# Designing a minibinder for a pyridoxamine 5'-phosphate oxidase domain protein

A lone tyrosine is the only aromatic residue in a patch otherwise built largely of alanines, leucines and a few charged side chains. The patch belongs to our target, a pyridoxamine 5'-phosphate oxidase N-terminal domain-containing protein from Actinomycetota. All structures and binding outcomes here are computed predictions, with no affinity measurements behind them.

Target sequence: MTSAEVLRRVADAPIARLATVRDTGAPHIVPVVFAYAAAGVDESADPAIVTAVDHKPKRTHDLARLRAIAHEPRVSVLVDHYDEDWDRLWWIRVDGHARIVDGEAAETARDLLCDKYSQYDDARPEGPAVAVTALTWRWWSADDSLG

Starting binder, 72 residues: SEEGRKAIRKIAKQAVEGKKTKKQILNRIVIAKLVYNLTKEEIISYAAEVFEEELSDGLFPDFKALVEKAFQ

The two are predicted to dock like this:
């Protein structure tokens, strides 16, 4: 069972690393801004991790990420903390199935992202969103803070 | 705690404005609860300030229902 502290750290984290499988089978990892949709983005209410698909995905990394998800929806999302005091190290990995959402689900995802990142105040994302669902959680902490 | 109060008051104002869906408001409540470690009573109390200030007491029961859902 995932503890409240694990959920809080993921919800509060400013950045994650998204791992996907490219259509070549090779790994692909990039940093992403994201939000935790604890009440989900659709009628199922299943929790989701969401990230935006920019309405101008012309950069190579954005296109590769979208192609990878379309090819292989199983993804991993990593949030971690490095500290010079190694007793304070931790990481949380969330595995799930990514899909590109539109309509109300995308608007819910965008709302969460815009709430979390004030950088979107002047440039609200308008394209579809990526929602990662069917979440399974793994974690580790050097000092038992995650249990 | 003051950051948590500010966060809840912002959410309450958004609910009064009526431009966000129930799902959008619910997600924002759960996130604030998690990030700021808020109790149900704290959330209801902070939100009540806004519904009174905005003369929107008629809308408060709907908001309270979402808060109940956030603790399920």
């Amino acid at each position: 069972m995932t503890s409240a502290e694990v959920l809080r750290r993921v919800a509060d984290a400013p950045i994650a690393r998204l791992a996907t499988v490219r259509d070549t089978g090779a790994p692909h990892i990039v940093p992403v801004v994201f939000a935790y949709a604890a009440a989900g983005v659709d009628e199922s209410a299943d929790p989701a991790i969401v990230t935006a698909v920019d309405h101008k995905p012309k950069r190579t990394h954005d296109l590769a990420r979208l192609r990878a998800i379309a090819h292989e929806p199983r993804v991993s999302v990593l949030v971690d903390h490095y500290d010079e005091d190694w007793d304070r190290l931790w990481w949380i990995r969330v595995d799930g199935h990514a899909r590109i959402v539109d309509g109300e689900a995308a608007e819910t995802a965008r709302d969460l992202l815009c709430d979390k990142y004030s950088q979107y105040d002047d440039a609200r994302p308008e394209g579809p969103a990526v929602a990662v669902t069917a979440l399974t959680w793994r974690w580790w902490s050097a000092d038992d803070s995650l249990g | 705690s003051e950051e948590g109060r500010k966060a809840i008051r912002k959410i309450a104002k958004q609910a009064v404005e009526g431009k966000k869906t129930k799902k959008q408001i619910l997600n924002r409540i759960v996130i604030a609860k998690l990030v700021y470690n808020l109790t149900k009573e704290e959330i209801i109390s902070y939100a009540a300030e806004v519904f009174e200030e905005e003369l929107s007491d008629g809308l408060f029961p709907d908001f309270k229902a979402l808060v109940e859902k956030a603790f399920q």

The starting model meets the target mainly through the binder's second helix. Binder Lys20, in the preceding loop, joins Gln24 and Arg28 around target Asp111 and Asp115. Binder Lys23, Leu26, Asn27 and Val30 lie along the stretch containing target Ala38 and Ala39, while binder Ile31, Leu34 and Val35 reach target Tyr36 and the helix bearing Leu7 and Ala11.

Every mutation is in the binder. Each variant is made from, and compared with, the best design so far, called the incumbent.

## Variant 1

Q: Would Leu26→Val be expected to help or hurt the interaction with the target?

A: Hurt, and badly. Binder Leu26 rests against target Ala39, but with valine the model finds no reliable docking arrangement. Valine is shorter and, being branched close to the backbone, less suited to a helix, so both reach and helix stability may suffer. The starting design stays.

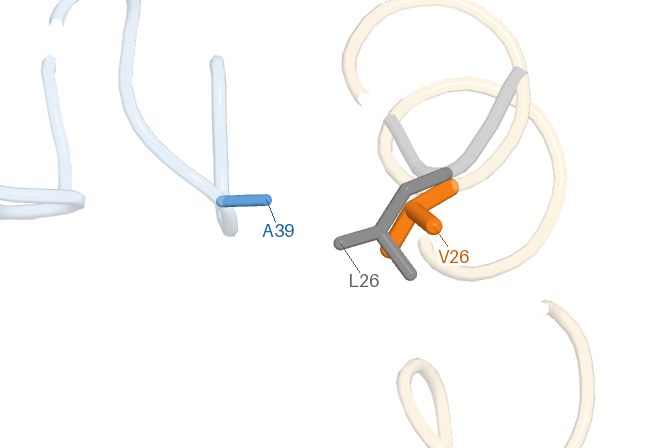
Leu26→Val beside target Ala39, with the old side chain gray, the new one orange and target residues blue. Dashes in these pictures mark polar contacts in a single prediction; the discussion ignores those that don't recur across predictions.

## Variant 2

Q: May I ask whether Gln24→Lys + Asn27→Phe + Leu34→Gln is bad news for predicted binding?

A: Yes, very bad news. In the incumbent, binder Gln24 touches target Thr108 and Asp111, Asn27 hydrogen-bonds to the target backbone from Ala38 to Gly40, and Leu34 sits against target Leu7 and Tyr36. The variant cannot be placed with confidence. Phenylalanine cannot make those hydrogen bonds, and glutamine makes a greasy contact polar, but the blame cannot be divided among the mutations.

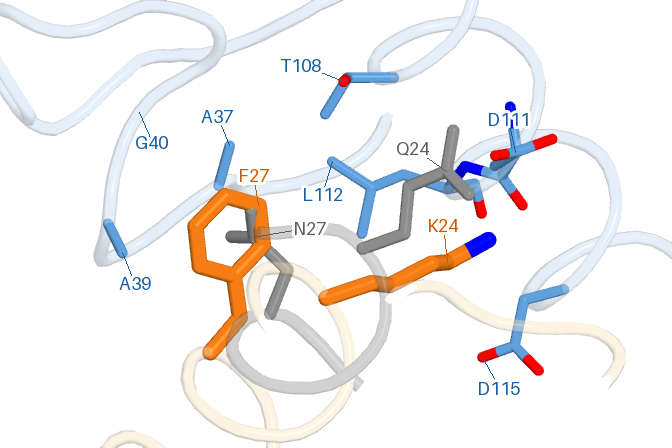
Asn27→Phe and Gln24→Lys, with target residues including Ala37, Ala39, Asp111 and Leu112.

## Variant 3

Q: Does the Lys23→Glu variant show enhanced predicted affinity over the incumbent?

A: Yes, enhanced. Binder Lys23 had touched target Ala39 and hydrogen-bonded to the backbone of Ala39 and Asp42. Glutamate gives this up and sits near target Asp111, a like charge, so its own contacts do not explain the gain.

The whole binder shifts, however. Its Lys20 trades a salt bridge with target Asp111 for one with Asp115, and its Gln24 gains contact with Asp115 and a hydrogen bond to the Asp111 backbone. Binder Asn27 loses its hold on target Ala37 and the Ala39 backbone, and now bonds to the backbone of Tyr36 and Ala38. The benefit may lie in this new seating. Glu23 is carried forward.

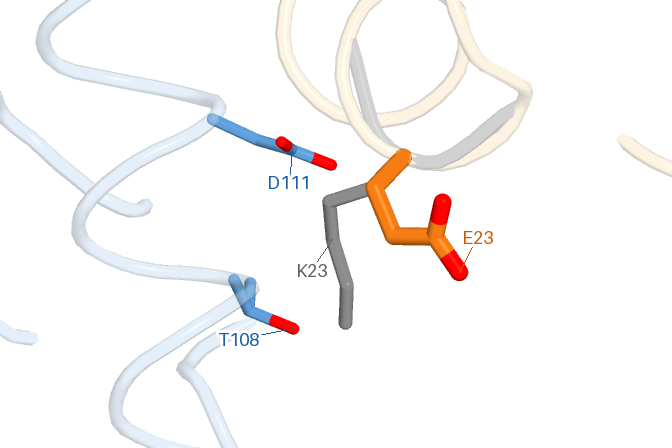
Lys23→Glu near target Thr108 and Asp111, with the old binder laid onto the new pose.

## Variant 4

Q: Is Arg28→Phe predicted to help or hurt the interaction?

A: Hurt, severely. Binder Arg28, on the second helix, forms a salt bridge with target Asp115. Phenylalanine offers that carboxylate neither a positive charge nor a hydrogen bond, which probably explains why no convincing complex emerges.

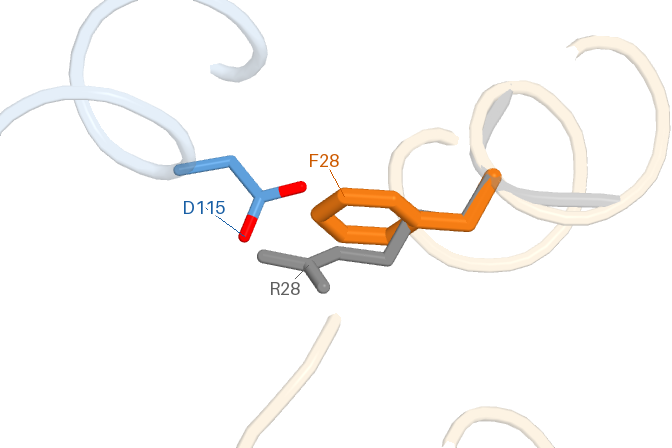
Arg28→Phe near target Asp115, with the variant laid onto the earlier design's pose.

## Variant 5

Q: Is Lys20→Glu + Asn27→Ala + Leu34→Met bad news for modelled binding?

A: Yes, seriously so. The incumbent pairs binder Lys20 with target Asp115, bonds Asn27 to the target backbone and rests Leu34 on target Leu7. The variant's placement is uncertain. Reversing the charge at 20 and removing the amide at 27 are both plausible causes, while methionine is a milder swap, but none is tested alone.

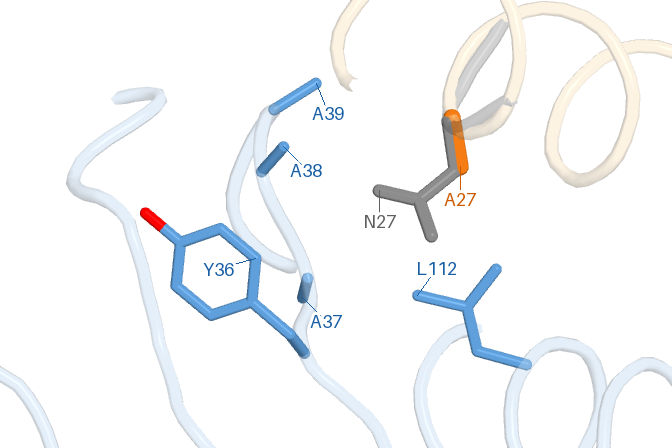
Asn27→Ala near target Tyr36 to Ala39 and Leu112, with the variant laid onto the earlier design's pose.

## Variant 6

Q: Does Arg28→Tyr enhance computed affinity over the incumbent?

A: No, it is greatly diminished. The salt bridge from binder Arg28 to target Asp115 is again removed, and no dependable pose results. Tyrosine's hydroxyl could in principle hydrogen-bond to aspartate, but a neutral ring seems a poor substitute for a flexible, positive side chain.

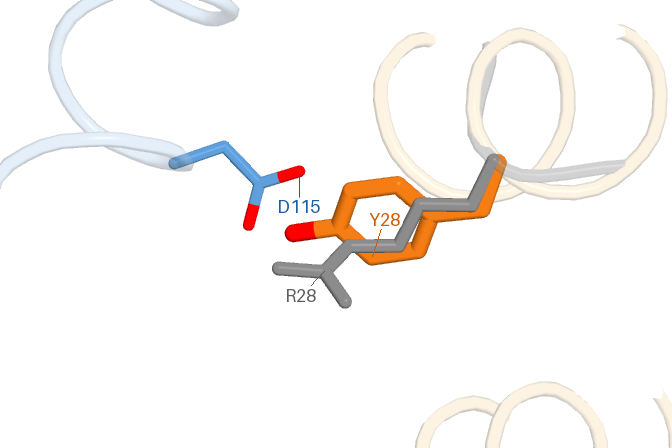
Arg28→Tyr near target Asp115, with the variant laid onto the earlier design's pose.

## Variant 7

Q: Would Gln24→Phe help or hurt the modelled interaction?

A: Hurt, by a wide margin. Binder Gln24 lies against target Asp111 and Asp115 and hydrogen-bonds to the Asp111 backbone. With phenylalanine, the model loses confidence in the complex. A broad, rigid ring may fit poorly against this part of the target helix.

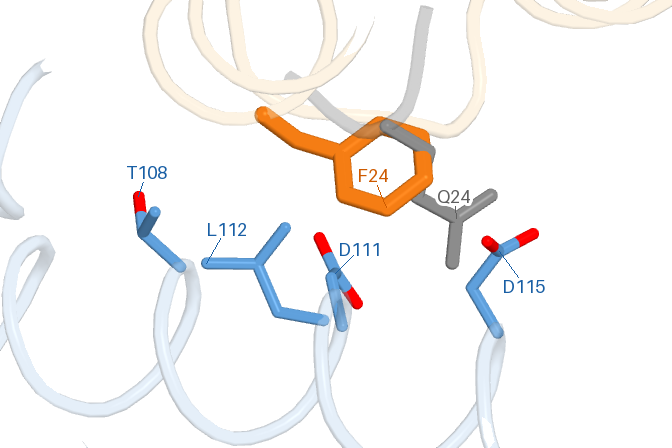
Gln24→Phe with target Thr108, Asp111, Leu112 and Asp115.

## Variant 8

Q: May I ask whether Gln24→Met is bad news for predicted binding?

A: No, it is good news. Binder Met24 keeps glutamine's contact with target Asp111 and Asp115 while giving up the backbone hydrogen bond, so that bond appears dispensable. Methionine is slender and flexible like glutamine, and it suits helices. Set beside the phenylalanine result, this suggests that shape matters more here than greasiness alone. Met24 joins Glu23 in the incumbent.

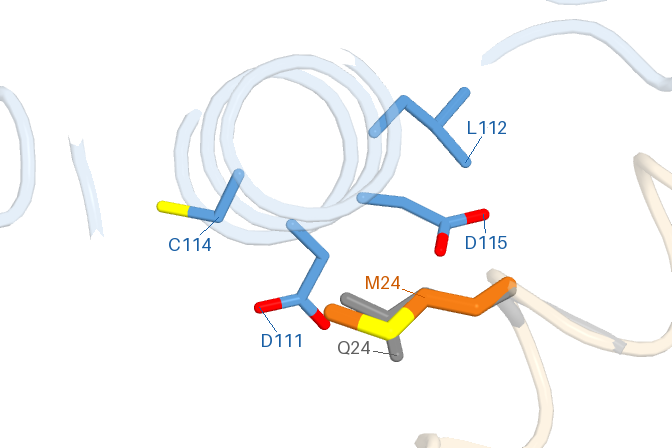
Gln24→Met with target Asp111, Leu112, Cys114 and Asp115.

## Variant 9

Q: Does the Asn27→Trp variant have higher predicted affinity than the incumbent?

A: No, far lower. Binder Asn27 nestles against target Leu112 while hydrogen-bonding to the backbone of Tyr36 and Ala38. The tryptophan variant has no trustworthy pose. A small amide can donate and accept hydrogen bonds in tight quarters, whereas the large indole probably cannot fit or reproduce that pattern.

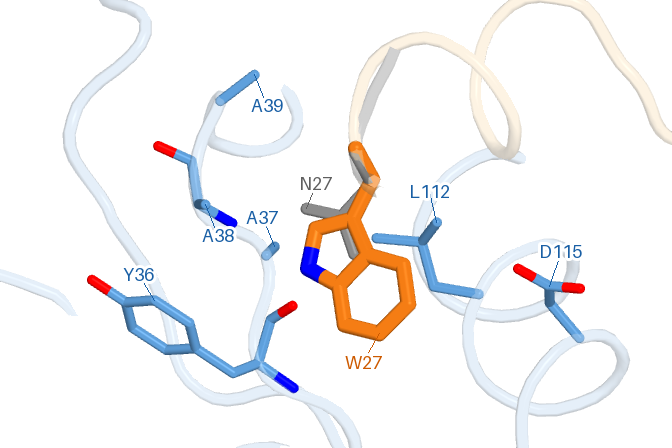
Asn27→Trp near target Tyr36 to Ala39, Leu112 and Asp115, with the variant laid onto the earlier design's pose.

## Variant 10

Q: Should we expect Lys20→Tyr + Thr21→Arg + Asn27→Ile to help or hurt the interaction?

A: Hurt, heavily. In the incumbent's loop, Lys20 pairs with target Asp115 and Thr21 hydrogen-bonds to target Asp111. Both are replaced along with the backbone-binding Asn27, and the model cannot settle on a complex. Isoleucine is near asparagine's size but has no polar group. Losing these polar links is a likely cause, though their separate costs are unknown.

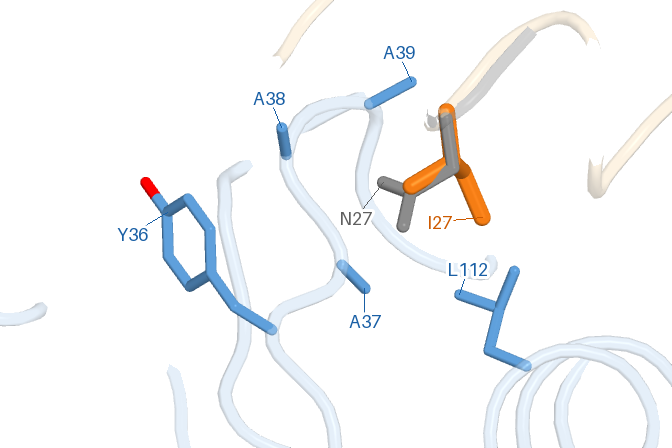
Asn27→Ile near target Tyr36 to Ala39 and Leu112, with the variant laid onto the earlier design's pose.

## Variant 11

Q: Is Gln14→Leu + Glu23→Lys + Glu54→Lys bad news for computed binding?

A: No, it is good news. Binder positions 14 and 54, in the first and third helices, make no lasting contact with the target before or after. Glu23 had leaned on target Thr108, close to the negative Asp111, and the restored lysine only grazes Thr108, Asp111 and Leu112.

Relief of repulsion may contribute, as may a more positive binder facing an acidic patch, but no single mutation can take the credit. The binder keeps its shifted seating, so Glu23 is evidently not needed to hold it there in this background. All three mutations are carried forward.

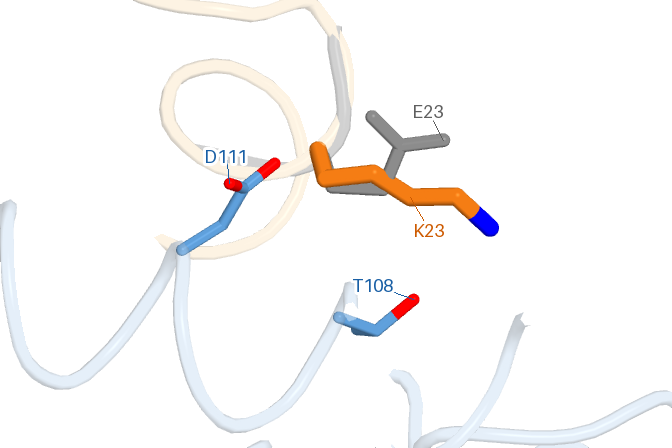
Glu23→Lys with target Thr108 and Asp111.

## Variant 12

Q: Does Arg28→Asp give enhanced predicted affinity over the incumbent?

A: No, sharply diminished. The salt bridge from binder position 28 to target Asp115 becomes a meeting of negative charges. Binder Lys20 gains some packing against Asp115, apparently too little to offset the lost attraction and new repulsion.

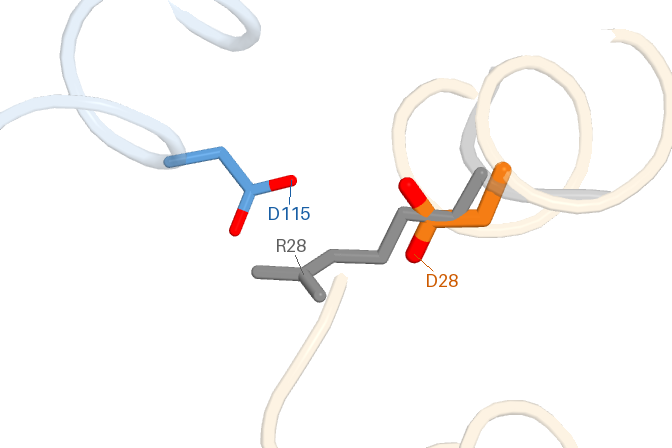
Arg28→Asp beside target Asp115.

## Variant 13

Q: Would Val35→Tyr help or hurt the predicted interaction?

A: Hurt. Binder Val35, toward the far end of the second helix, touches target Leu7 and Arg8. Tyrosine keeps only Arg8, and binder Ile31 loses contact with target Ala11. The larger side chain may prop the helices apart, loosening the nonpolar packing nearby.

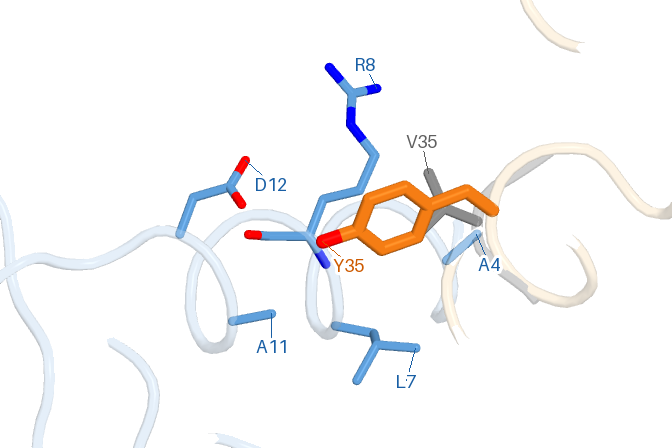
Val35→Tyr with target Ala4, Leu7, Arg8, Ala11 and Asp12.

## Variant 14

Q: May I ask whether Met24→Arg + Arg28→Lys + Ile31→Ser is bad news for predicted binding?

A: Yes, very bad. The incumbent has Met24 against target Asp111 and Asp115, Arg28 paired with Asp115, and Ile31 against target Ala11 and Tyr36. The variant yields no credible docking, despite offering positive charges to the aspartates. Serine removes much of the nonpolar surface at 31, which could be costly, so this result cannot tell us whether lysine alone would serve at 28.

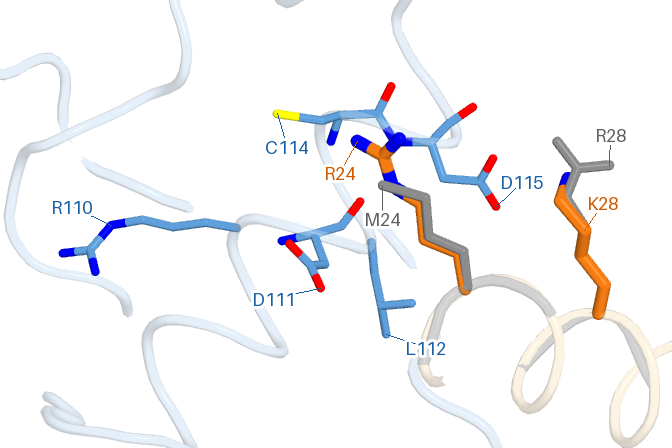
Met24→Arg and Arg28→Lys near target residues including Asp111 and Asp115, with the variant laid onto the earlier design's pose.

## Variant 15

Q: Is the Val35→Trp variant predicted to have enhanced affinity over the incumbent?

A: No, greatly diminished. Tryptophan keeps valine's contact with target Arg8 and reaches Ala4, but loses Leu7, and binder Ile31 again parts from target Ala11. This echoes tyrosine with a bigger ring and a bigger penalty, supporting the idea that bulk here disturbs the fit.

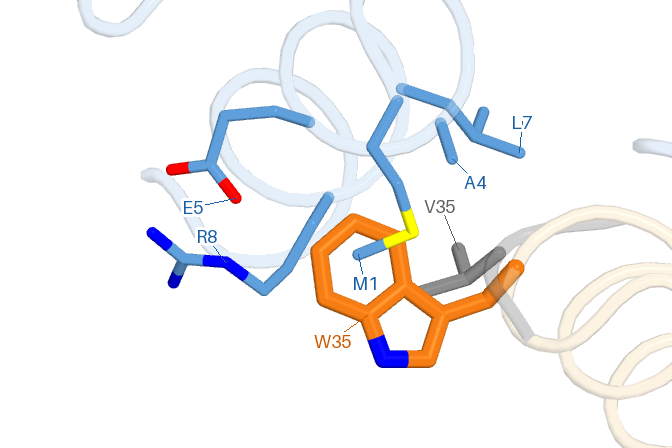
Val35→Trp with target Met1, Ala4, Glu5, Leu7 and Arg8.

## Variant 16

Q: Is Arg28→Glu expected to help or hurt the interaction?

A: Hurt, greatly. Glutamate replaces the salt bridge to target Asp115 with a like charge. Binder Asn27 gains a hydrogen bond to the backbone of target Ala39, but binder Thr21 loses its bond to target Asp111. Since both acids fare poorly, charge is a likelier problem than length.

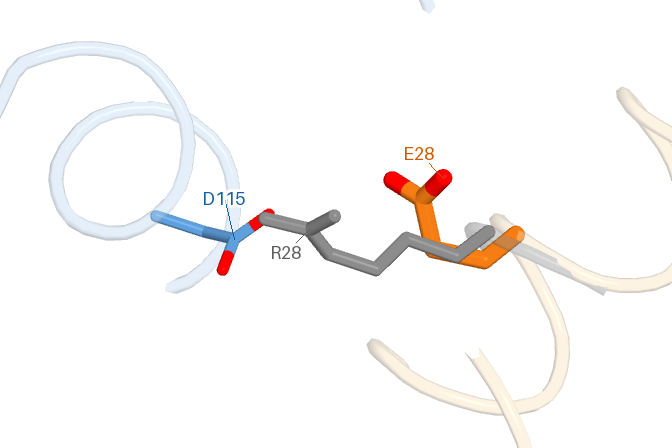
Arg28→Glu beside target Asp115.

## The best design and what this target wants

Variant 11 is the overall best, with a confidently modelled interface and predicted binding far better than the start. It carries Gln14→Leu + Gln24→Met + Glu54→Lys, with position 23 back at its original lysine.

Final binder: SEEGRKAIRKIAKLAVEGKKTKKMILNRIVIAKLVYNLTKEEIISYAAEVFEEKLSDGLFPDFKALVEKAFQ

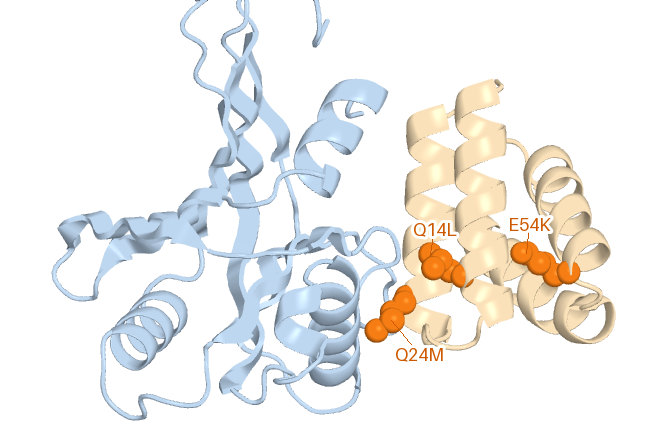
The whole final complex, with the target pale blue, the binder pale orange and side chains that differ from the start as orange spheres.

At the target's acidic helix, the predictions favor arginine at binder position 28 to pair with Asp115, supported by Lys20 and by Thr21 bonding to Asp111. At position 24 they favor slender, flexible methionine over glutamine.

Along the target's strand and loop, they favor asparagine at 27, whose small amide bonds to the backbone of Tyr36 and Ala38. Leucine at 26 covers target Ala39, and Val30, never mutated, covers Ala38.

Toward target Leu7, Arg8, Ala11 and Tyr36, they favor aliphatic side chains: Ile31, Leu34 and a compact Val35. The evidence for positions 20, 21, 31 and 34 is less direct, because they change only in combinations.

The predictions argue against acids at 28, shortening Leu26 to valine, and the aromatic rings tried at 24, 27, 28 and 35.